The target is an IS200/IS605 family transposase from Bacilli, and the sequence shown may be only one domain of it. Enzymes of this family help mobile DNA elements move.

Target: MYDFNFHLVFVTKYRKVIFTNEALRDDMKAILKQLAYDIHIQIEHLEVMPDHVHMMLSFPPNMTPSDVVKNLKGSAARLWFKQHPETKQLLYGGHLWSPSYFMSTIGNVSKDIVASYIESQMQKALKK

The site is a mixed surface. Its strands offer Phe6, His7, Val9, Val11, His45, Glu47, His52, His54 and the run from Tyr101 to Thr105. Its loops add Thr12 to Arg15 and Ser98 to Ser100, and its helices add Ser66, Val109, Ile113, Val114, Tyr117 and Ile118. So greasy patches sit beside charged and polar ones.

The binder is an 86-residue minibinder. It meets this site mainly with strand 1, whose backbone pairs with the target's at Tyr101, Met103 and Thr105, and with helices 1 and 4.

Starting binder: EPLTVLFGFRDDDGKQDHVVEFVLKPSDIKKLFKALENGDSPKALKKVLKQLAKESGDKDAKKALKSKYLDELVDALEAFLKKQLQ

Predicted structure:
Amino acid sequence: MYDFNFHLVFVTKYRKVIFTNEALRDDMKAILKQLAYDIHIQIEHLEVMPDHVHMMLSFPPNMTPSDVVKNLKGSAARLWFKQHPETKQLLYGGHLWSPSYFMSTIGNVSKDIVASYIESQMQKALKK
Amino acid sequence: EPLTVLFGFRDDDGKQDHVVEFVLKPSDIKKLFKALENGDSPKALKKVLKQLAKESGDKDAKKALKSKYLDELVDALEAFLKKQLQ
């Protein structure tokens, strides 16, 4: 069977701006890459933003997506606070992430739908 | 083509994690992108999700929409949609 592919997005607790510079974002990238390697999943794309993470993941179908997400988020938070204990003060109770997340299969948002939206945005810009 | 999405959320008492699945038709995806055009896109996105939950009849989808973590869930969805435009 072929691997499942997902987009995963998760946010910091309270949308706190934790990853304020490139070095901090690079540290979280390194944490997530090592965790993915340790649990034998592939990262196809990884972007750390100031208050959220965007990942494209692949893993075999015998892995449960919710368990993968729980493992990554929980282990990443533990390692992050070990490396950056000063950020814990911004996050009451020591939770780095919101318990909420969004995940979708890597199927396509139709190129026609995306193109239509972009055209709509260009029309608005021209009116201004 | 339909797109399968999963929303993870936690019960308001903080003890149980849930996952709810939506199968988004192309028309649903268009509604989500149209919601991004709104000046209050998180509110507009919530309205689309509410309609999707109603159409699905899924009790867990209704529960996700009442979660105290809904705003952060919607924020994750918004980030996903904006990423599709890059």
């Amino acid at each position: 069977m072929y691997d499942f592919n997902f987009h995963l997005v998760f946010v910091t607790k309270y949308r706190k701006v934790i990853f304020t510079n490139e070095a901090l974002r690079d540290d979280m990238k390194a944490i997530l890459k090592q965790l993915a390697y340790d649990i034998h999943i592939q990262i196809e794309h990884l972007e750390v933003m100031p208050d959220h993470v965007h990942m494209m993941l692949s893993f075999p179908p015998n892995m449960t997506p919710s368990d993968v997400v729980k493992n990554l988020k929980g282990s990443a938070a533990r390692l992050w606070f070990k490396q950056h204990p000063e950020t814990k003060q911004l996050l009451y109770g020591g939770h780095l992430w919101s318990p909420s997340y969004f995940m979708s299969t890597i199927g396509n948002v139709s190129k026609d739908i995306v193109a239509s939206y972009i055209e709509s945005q260009m029309q608005k810009a021209l009116k201004k | 083509e339909p797109l399968t999405v999963l929303f993870g959320f936690r019960d308001d008492d903080g003890k149980q994690d849930h996952v709810v699945e939506f199968v988004l038709k192309p028309s649903d995806i268009k509604k989500l992108f149209k919601a991004l055009e709104n000046g209050d896109s998180p509110k507009a996105l919530k309205k689309v999700l509410k309609q999707l939950a109603k159409e699905s009849g899924d009790k867990d989808a209704k529960k996700a929409l009442k979660s105290k973590y809904l705003d952060e869930l919607v924020d994750a969805l918004e980030a996903f949609l904006k990423k599709q435009l890059q």

Structures and binding verdicts alike come from computation; nothing here has been measured. In each round, mutations are made to the reference, which is the best design so far. They are carried forward only if the predicted binding improves.

## Round 1: Val5His and Phe33Tyr

If Val5His (strand 1) and Phe33Tyr (helix 1) went into the binder together, would the complex with the target be more or less stable?

Result: Less stable, by prediction, so the reference stays as it is. His5 still packs on the target's Phe102 and Ser104 and gains a hydrogen bond to Ser104. Phe33 had packed on the target's Val109, Ile113, Val114 and Tyr117, whereas Tyr33 holds no steady contact. A likely reason is that tyrosine's polar hydroxyl suits this greasy patch poorly, though the pair was not tested separately.

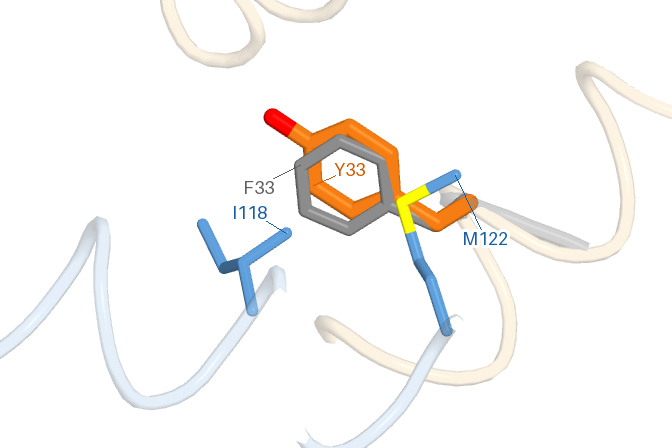
Phe33Tyr in close-up, with the old side chain gray, the new one orange and the target's Ile118 and Met122 blue; the old binder is laid onto the new pose. These views use one predicted model apiece and draw its polar contacts as dashes; the description keeps to bonds found in a majority of the models.

## Round 2: Glu72Tyr

Does Glu72Tyr, on helix 4, strengthen the binding of the binder to the target?

Result: No, the predicted binding gets weaker, and Glu72 stays. Glu72 packs on the target's Val11 and Ser98, and its side chain hydrogen-bonds to Ser98 and to the backbone of Tyr14. Tyr72 keeps the packing and the Tyr14 bond but loses the one to Ser98. Tyrosine has a single polar group at its tip, which probably replaces a carboxylate only in part.

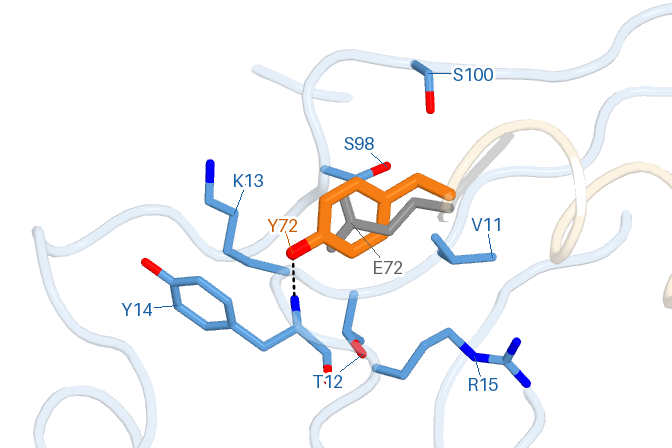
Glu72Tyr in close-up, with the target's Val11, Thr12, Lys13, Tyr14, Arg15, Ser98 and Ser100.

## Round 3: Phe7Asp

Should I prioritize Phe7Asp, on strand 1, when choosing which binders to make?

Result: No, deprioritize it; predicted binding falls, and the reference is unchanged. Phe7 packs on the target's Phe102. Asp7 leaves that ring and only grazes Ser100 and Tyr101. The likely cause is simple: a small, charged side chain cannot replace a greasy contact between aromatic rings.

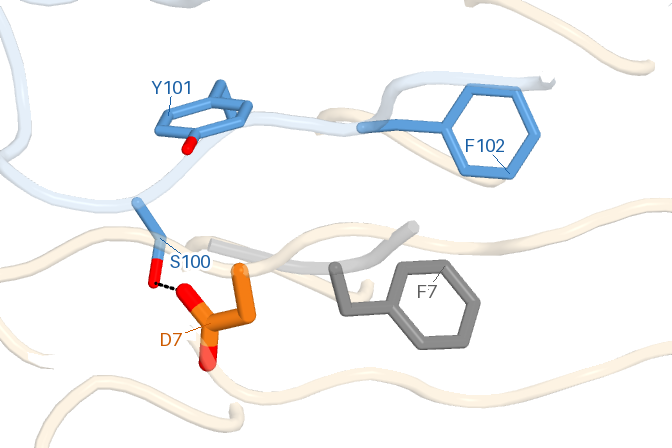
Phe7Asp in close-up, with the target's Ser100, Tyr101 and Phe102.

## Round 4: Lys30Glu and Glu37Lys

If Lys30Glu and Glu37Lys, both on helix 1, went into the binder, would the complex with the target be more or less stable?

Result: Less stable, the model expects, so neither is kept. Glu37 packs on the target's Tyr117 and forms a salt bridge with Lys124; Lys37 loses the bridge and only brushes Tyr117. Lys30 packs on the target's Ile113, while Glu30 merely grazes Ser116. Putting a positive charge near Lys124 is a plausible problem, but this round alone cannot say which mutation matters.

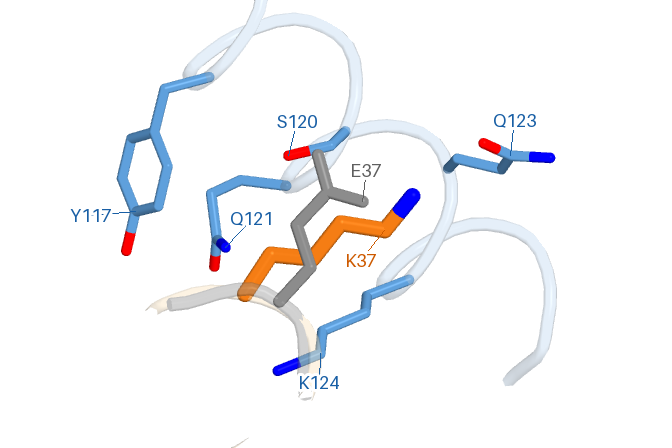
Glu37Lys in close-up, with the target's Tyr117, Ser120, Gln121, Gln123 and Lys124.

## Round 5: Phe9Tyr

Does Phe9Tyr, on strand 1, strengthen the binding of the binder to the target?

Result: No, predicted binding stays about the same, and Phe9 remains. Phe9 only grazes the target's Pro99, and Tyr9 does little more, touching Pro99 and Ser100 lightly. A side chain with so little contact probably has little to gain or lose from one added hydroxyl.

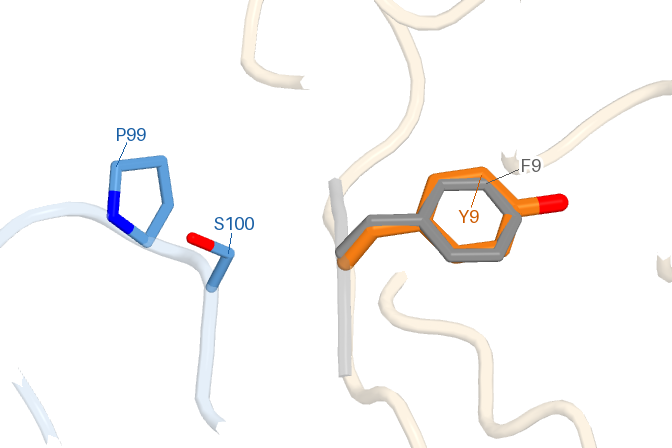
Phe9Tyr in close-up, with the target's Pro99 and Ser100.

## Round 6: Lys30Glu

Should I prioritize Lys30Glu, now alone on helix 1, when choosing which binders to make?

Result: No particular reason; predicted binding is essentially unchanged, and Lys30 stays. Lys30 packs on the target's Ile113, and Glu30 has no steady contact, so that packing seems to be worth little. This also sheds light on round 4: since Lys30Glu alone is neutral, suspicion there shifts to Glu37Lys, or to the two acting together.

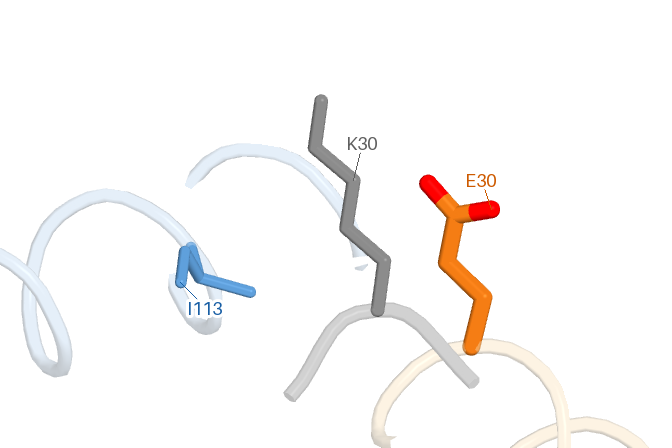
Lys30Glu in close-up, with the target's Ile113.

## Round 7: Leu73Lys

If Leu73Lys, on helix 4, went into the binder, would the complex with the target be more or less stable?

Result: Much less stable, according to the prediction, and Leu73 stays. Leu73 packs on the target's Ser100. With Lys73 the model no longer settles on a trustworthy arrangement of the two proteins, so its new contacts cannot be read. Swapping a greasy side chain for a charged one in the interface is a reasonable suspect.

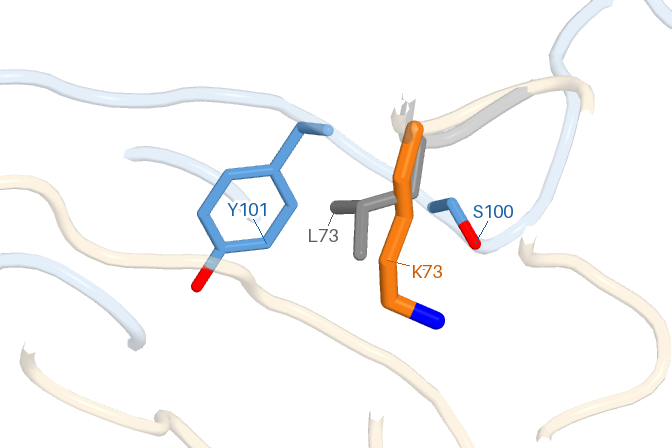
Leu73Lys in close-up, with the target's Ser100 and Tyr101.

## Round 8: Phe7Leu

Does Phe7Leu, on strand 1, strengthen the binding of the binder to the target?

Result: No, binding is predicted to stay about the same, and the reference keeps Phe7. Leu7 still packs on the target's Phe102, just as Phe7 does. Compared with Asp7 in round 3, this suggests that the position needs a greasy side chain more than it needs an aromatic one.

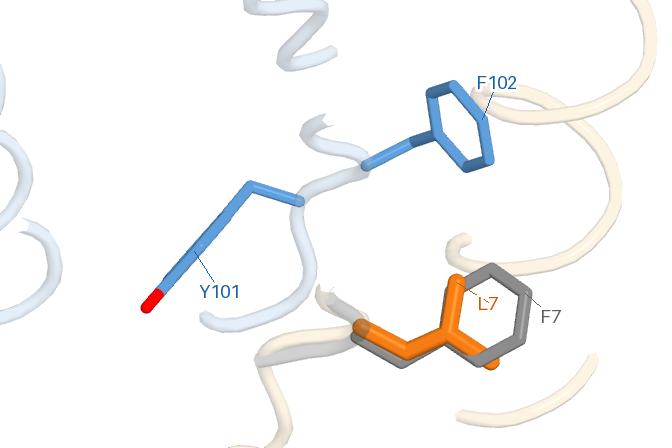
Phe7Leu in close-up, with the target's Tyr101 and Phe102.

## Round 9: Ala79Glu

Should I prioritize Ala79Glu, on helix 4, when choosing which binders to make?

Result: Yes, prioritize it; predicted binding rises by a large margin, and Glu79 joins the reference. Ala79 packs on the target's His52 but has no polar group to offer. Glu79 forms a hydrogen bond to His52 instead. Glutamate's longer, negatively charged side chain probably suits a histidine better than a bare methyl group does.

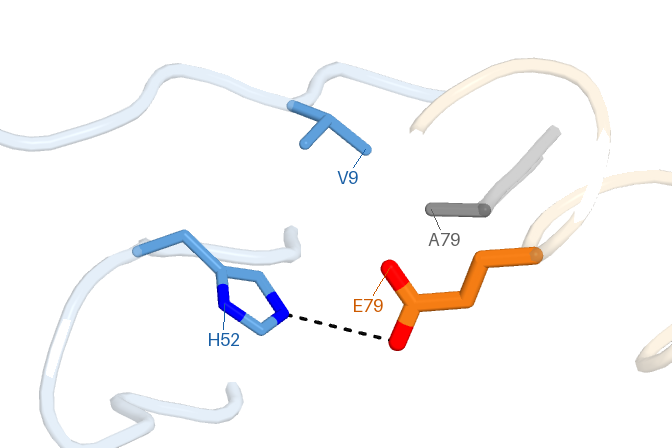
Ala79Glu in close-up, with the target's Val9 and His52.

## Round 10: Phe7Tyr

If Phe7Tyr, on strand 1, went into the binder carrying Glu79, would the complex with the target be more or less stable?

Result: Less stable, by prediction, so Phe7 stays. Tyr7 gives up the packing on the target's Phe102 and only skims Ser100 and Tyr101, much as Asp7 does. Leu7 kept that packing and bound about equally well in the model, so the added polar group, rather than any loss of aromaticity, is the likely fault.

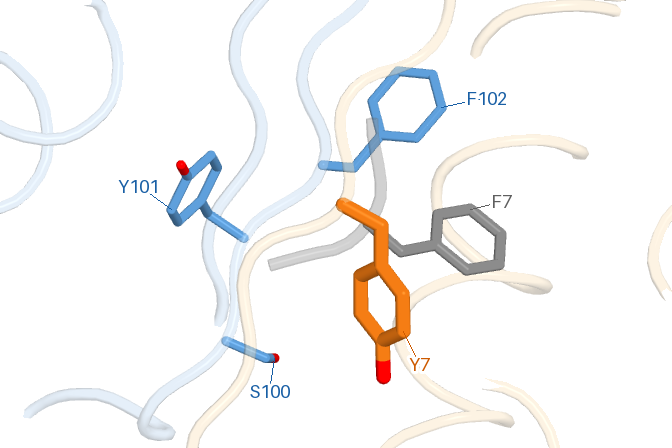
Phe7Tyr in close-up, with the target's Ser100, Tyr101 and Phe102.

## Round 11: Glu1Gln

Does Glu1Gln, in the loop at the start of the chain, strengthen the binding of the binder to the target?

Result: No, predicted binding stays about the same, and Glu1 is kept. Both Glu1 and Gln1 only graze the target's Ile106. Removing the charge probably matters little because the side chain has no charged partner there.

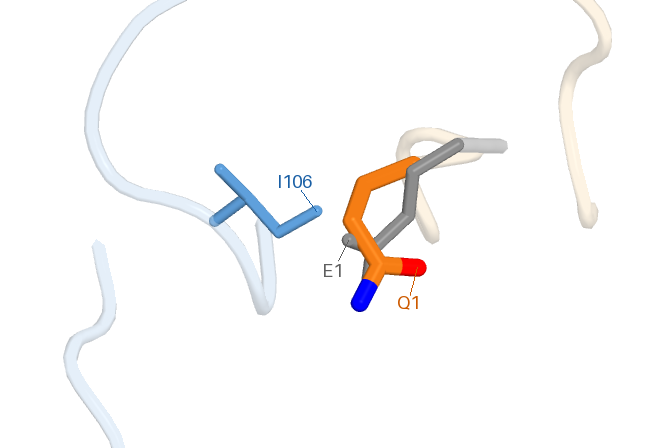
Glu1Gln in close-up, with the target's Ile106.

## Round 12: Leu6Tyr and Glu37Phe

Should I prioritize Leu6Tyr (strand 1) together with Glu37Phe (helix 1) when choosing which binders to make?

Result: Yes, prioritize the pair; predicted binding rises, and both mutations join the reference beside Glu79. Leu6 packs on the target's Met103; Tyr6 packs on Met103 and also Phe6, while the backbone pairing with Met103 remains. Glu37 had hydrogen bonds to the target's Tyr117 and Gln121, and Phe37 packs on Tyr117 instead. Larger aromatic surfaces beside greasy or aromatic neighbors may explain the gain, but nothing shows how the two share it.

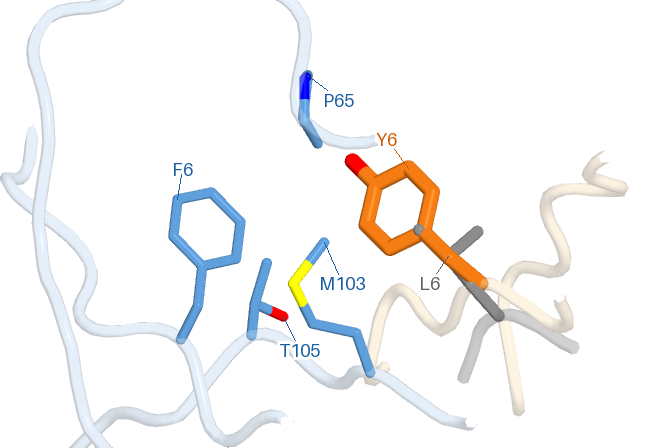
Leu6Tyr in close-up, with the target's Phe6, Pro65, Met103 and Thr105.

## Round 13: Phe37Leu and Leu85His

If Phe37Leu (helix 1) and Leu85His (helix 4) went into the binder, would the complex with the target be more or less stable?

Result: Much less stable, the model predicts, so both are dropped. The contacts do not explain so large a fall. Leu37 still packs on the target's Tyr117, adds Ser120 and gains a backbone hydrogen bond to Lys124. Leu85 had only grazed Val114 and Ile118, yet His85 packs on Ile118. Losing an aromatic ring or placing a polar one by greasy residues could each contribute.

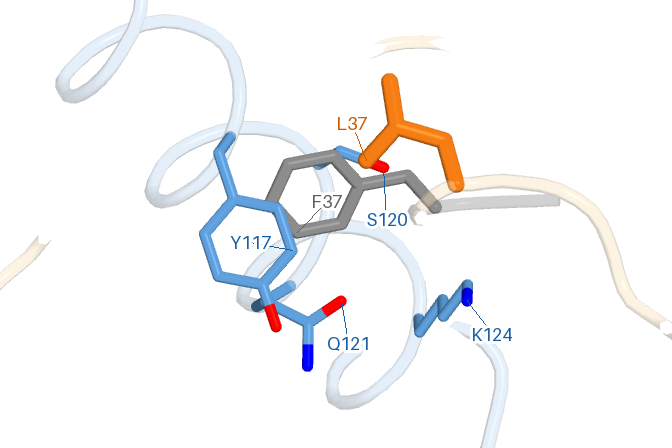
Phe37Leu in close-up, with the target's Tyr117, Ser120, Gln121 and Lys124; the old binder is laid onto the new pose.

## Round 14: Lys34Gly

Does Lys34Gly, on helix 1, strengthen the binding of the binder to the target?

Result: No, binding is predicted to stay about the same, and Lys34 remains. Lys34 only brushes the target's Tyr117, whereas Gly34 makes a backbone hydrogen bond to it. Glycine tends to loosen helices, which may offset that new bond.

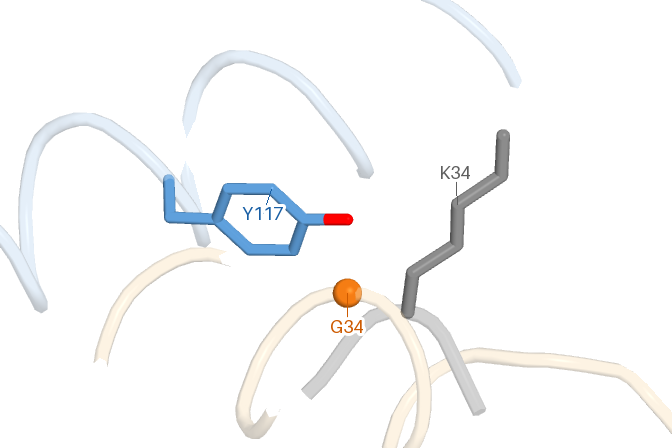
Lys34Gly in close-up, with the target's Tyr117.

## Round 15: Phe9Met and Glu72Ala

Should I prioritize Phe9Met (strand 1) together with Glu72Ala (helix 4) when choosing which binders to make?

Result: No, deprioritize the pair; predicted binding falls sharply, and the reference stands. Ala72 loses the hydrogen bonds to the target's Ser98 and Tyr14 backbone, and packs on Pro99 and Ser100 instead. Met9, like Phe9, makes only light contact. The missing carboxylate is the likelier cause, though the mutations were not separated.

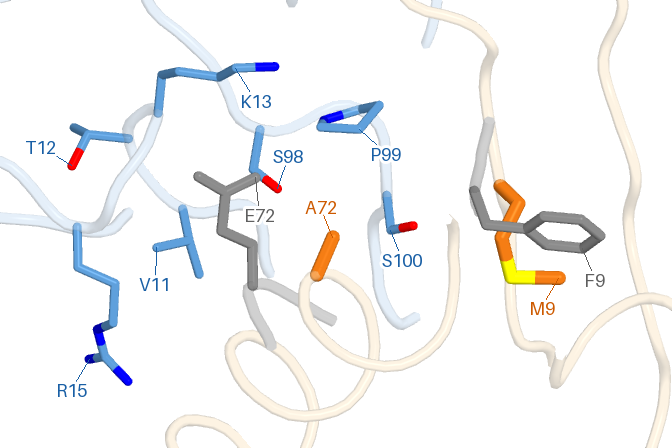
Glu72Ala and Phe9Met in close-up, with the target's Val11, Thr12, Lys13, Arg15, Ser98, Pro99 and Ser100.

## Round 16: Phe33Leu and Phe80Met

If Phe33Leu (helix 1) and Phe80Met (helix 4) went into the binder, would the complex with the target be more or less stable?

Result: Less stable, by prediction, and both phenylalanines stay. Phe33 packs on the target's Val114, but Leu33 holds nothing steadily. Phe80 packs on His7, Phe102 and Ser104; Met80 loses Ser104. The whole binder also shifts, so the blame cannot be divided. Losing two broad aromatic surfaces is one plausible reason.

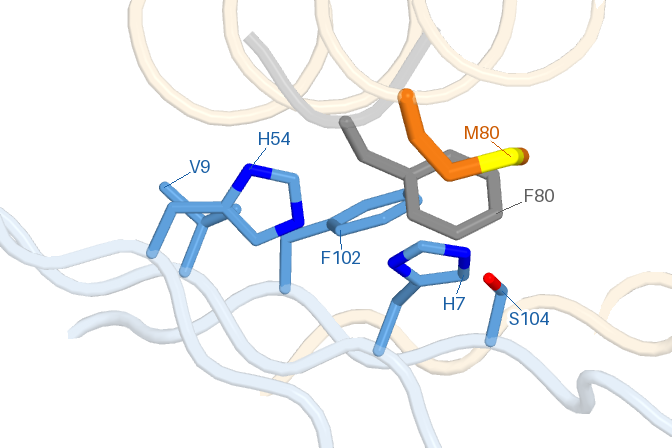
Phe80Met in close-up, with the target's His7, Val9, His54, Phe102 and Ser104.

## Round 17: Lys83His

Does Lys83His, on helix 4, strengthen the binding of the binder to the target?

Result: No, the predicted binding gets weaker, so Lys83 stays. Lys83 packs on the target's His7 and His54 and forms a salt bridge with Glu47. His83 keeps the packing but has only a hydrogen bond to Glu47. Histidine is often uncharged near neutral pH, so it is probably a weaker partner for an acid.

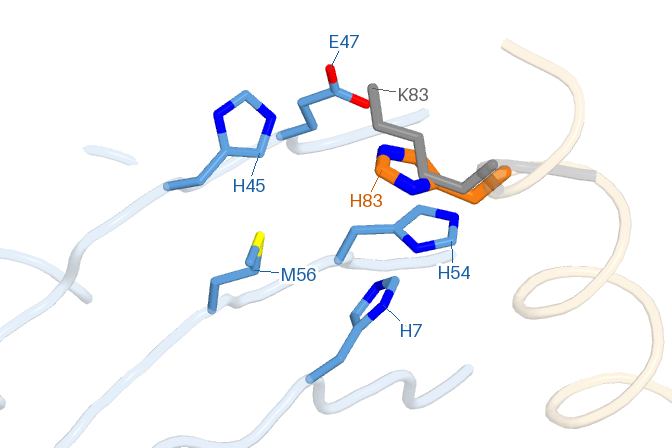
Lys83His in close-up, with the target's His7, His45, Glu47, His54 and Met56.

## Round 18: Leu3Met

Should I prioritize Leu3Met, on strand 1, when choosing which binders to make?

Result: No particular reason; predicted binding is about unchanged, and Leu3 stays. Leu3 lightly touches the target's Ser104 and Thr105, and Met3 does the same while also reaching Ser110. Trading one greasy side chain for another at a lightly used position likely changes little.

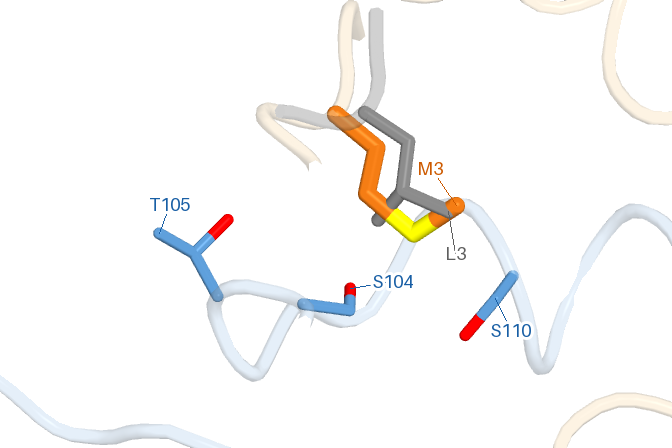
Leu3Met in close-up, with the target's Ser104, Thr105 and Ser110.

## Round 19: Asp75Gln

If Asp75Gln, on helix 4, went into the binder, would the complex with the target be more or less stable?

Result: Less stable, the model expects, and Asp75 is retained. Asp75 packs on the target's Arg15 and forms a salt bridge with it. Gln75 keeps only a hydrogen bond. Glutamine carries no charge, so the lost attraction to arginine is the probable reason.

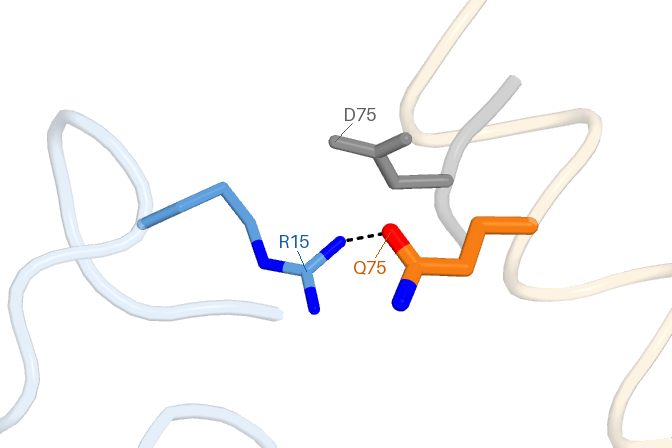
Asp75Gln in close-up, with the target's Arg15.

## The best design

The best design is the reference from round 12: the starting binder plus Ala79Glu, Leu6Tyr and Glu37Phe. Its binding is predicted to be far better than the start's. In its modelled complex, Glu79 also forms a salt bridge with the target's Arg15.

Final binder: EPLTVYFGFRDDDGKQDHVVEFVLKPSDIKKLFKALFNGDSPKALKKVLKQLAKESGDKDAKKALKSKYLDELVDALEEFLKKQLQ

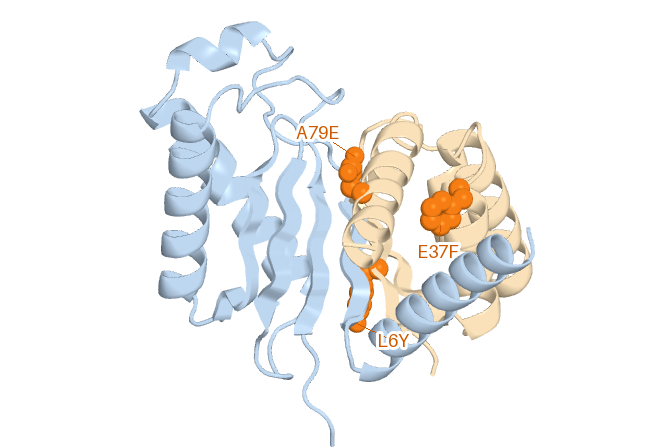
The whole final complex, with the target pale blue, the binder pale orange and the side chains that differ from the start shown as orange spheres.

## What this target wants from a binder

The predictions favor a helix 4 that matches charge with charge. Position 79 wants an acid near His52 and Arg15, the clearest gain from a single mutation. Position 75 wants aspartate for Arg15, and position 83 wants lysine for Glu47; a hydrogen bond alone falls short at both. Position 72 favors glutamate: tyrosine is worse, and alanine is much worse, though alongside Phe9Met.

Greasy contacts matter too. Position 7 accepts phenylalanine or leucine against Phe102, but not aspartate or tyrosine. Position 73 should stay greasy, since lysine there is strongly disfavored. Phenylalanine looks preferable at 33 and 80, although those positions changed only alongside others. Tyr6 and Phe37 help as a pair, with their separate shares unknown. Lysine at 37, close to the target's Lys124, is best avoided, with some doubt because it was tried only with Lys30Glu.

Positions 1, 3, 30 and 34 tolerate the changes tried, as does 9 with tyrosine, so they offer little leverage.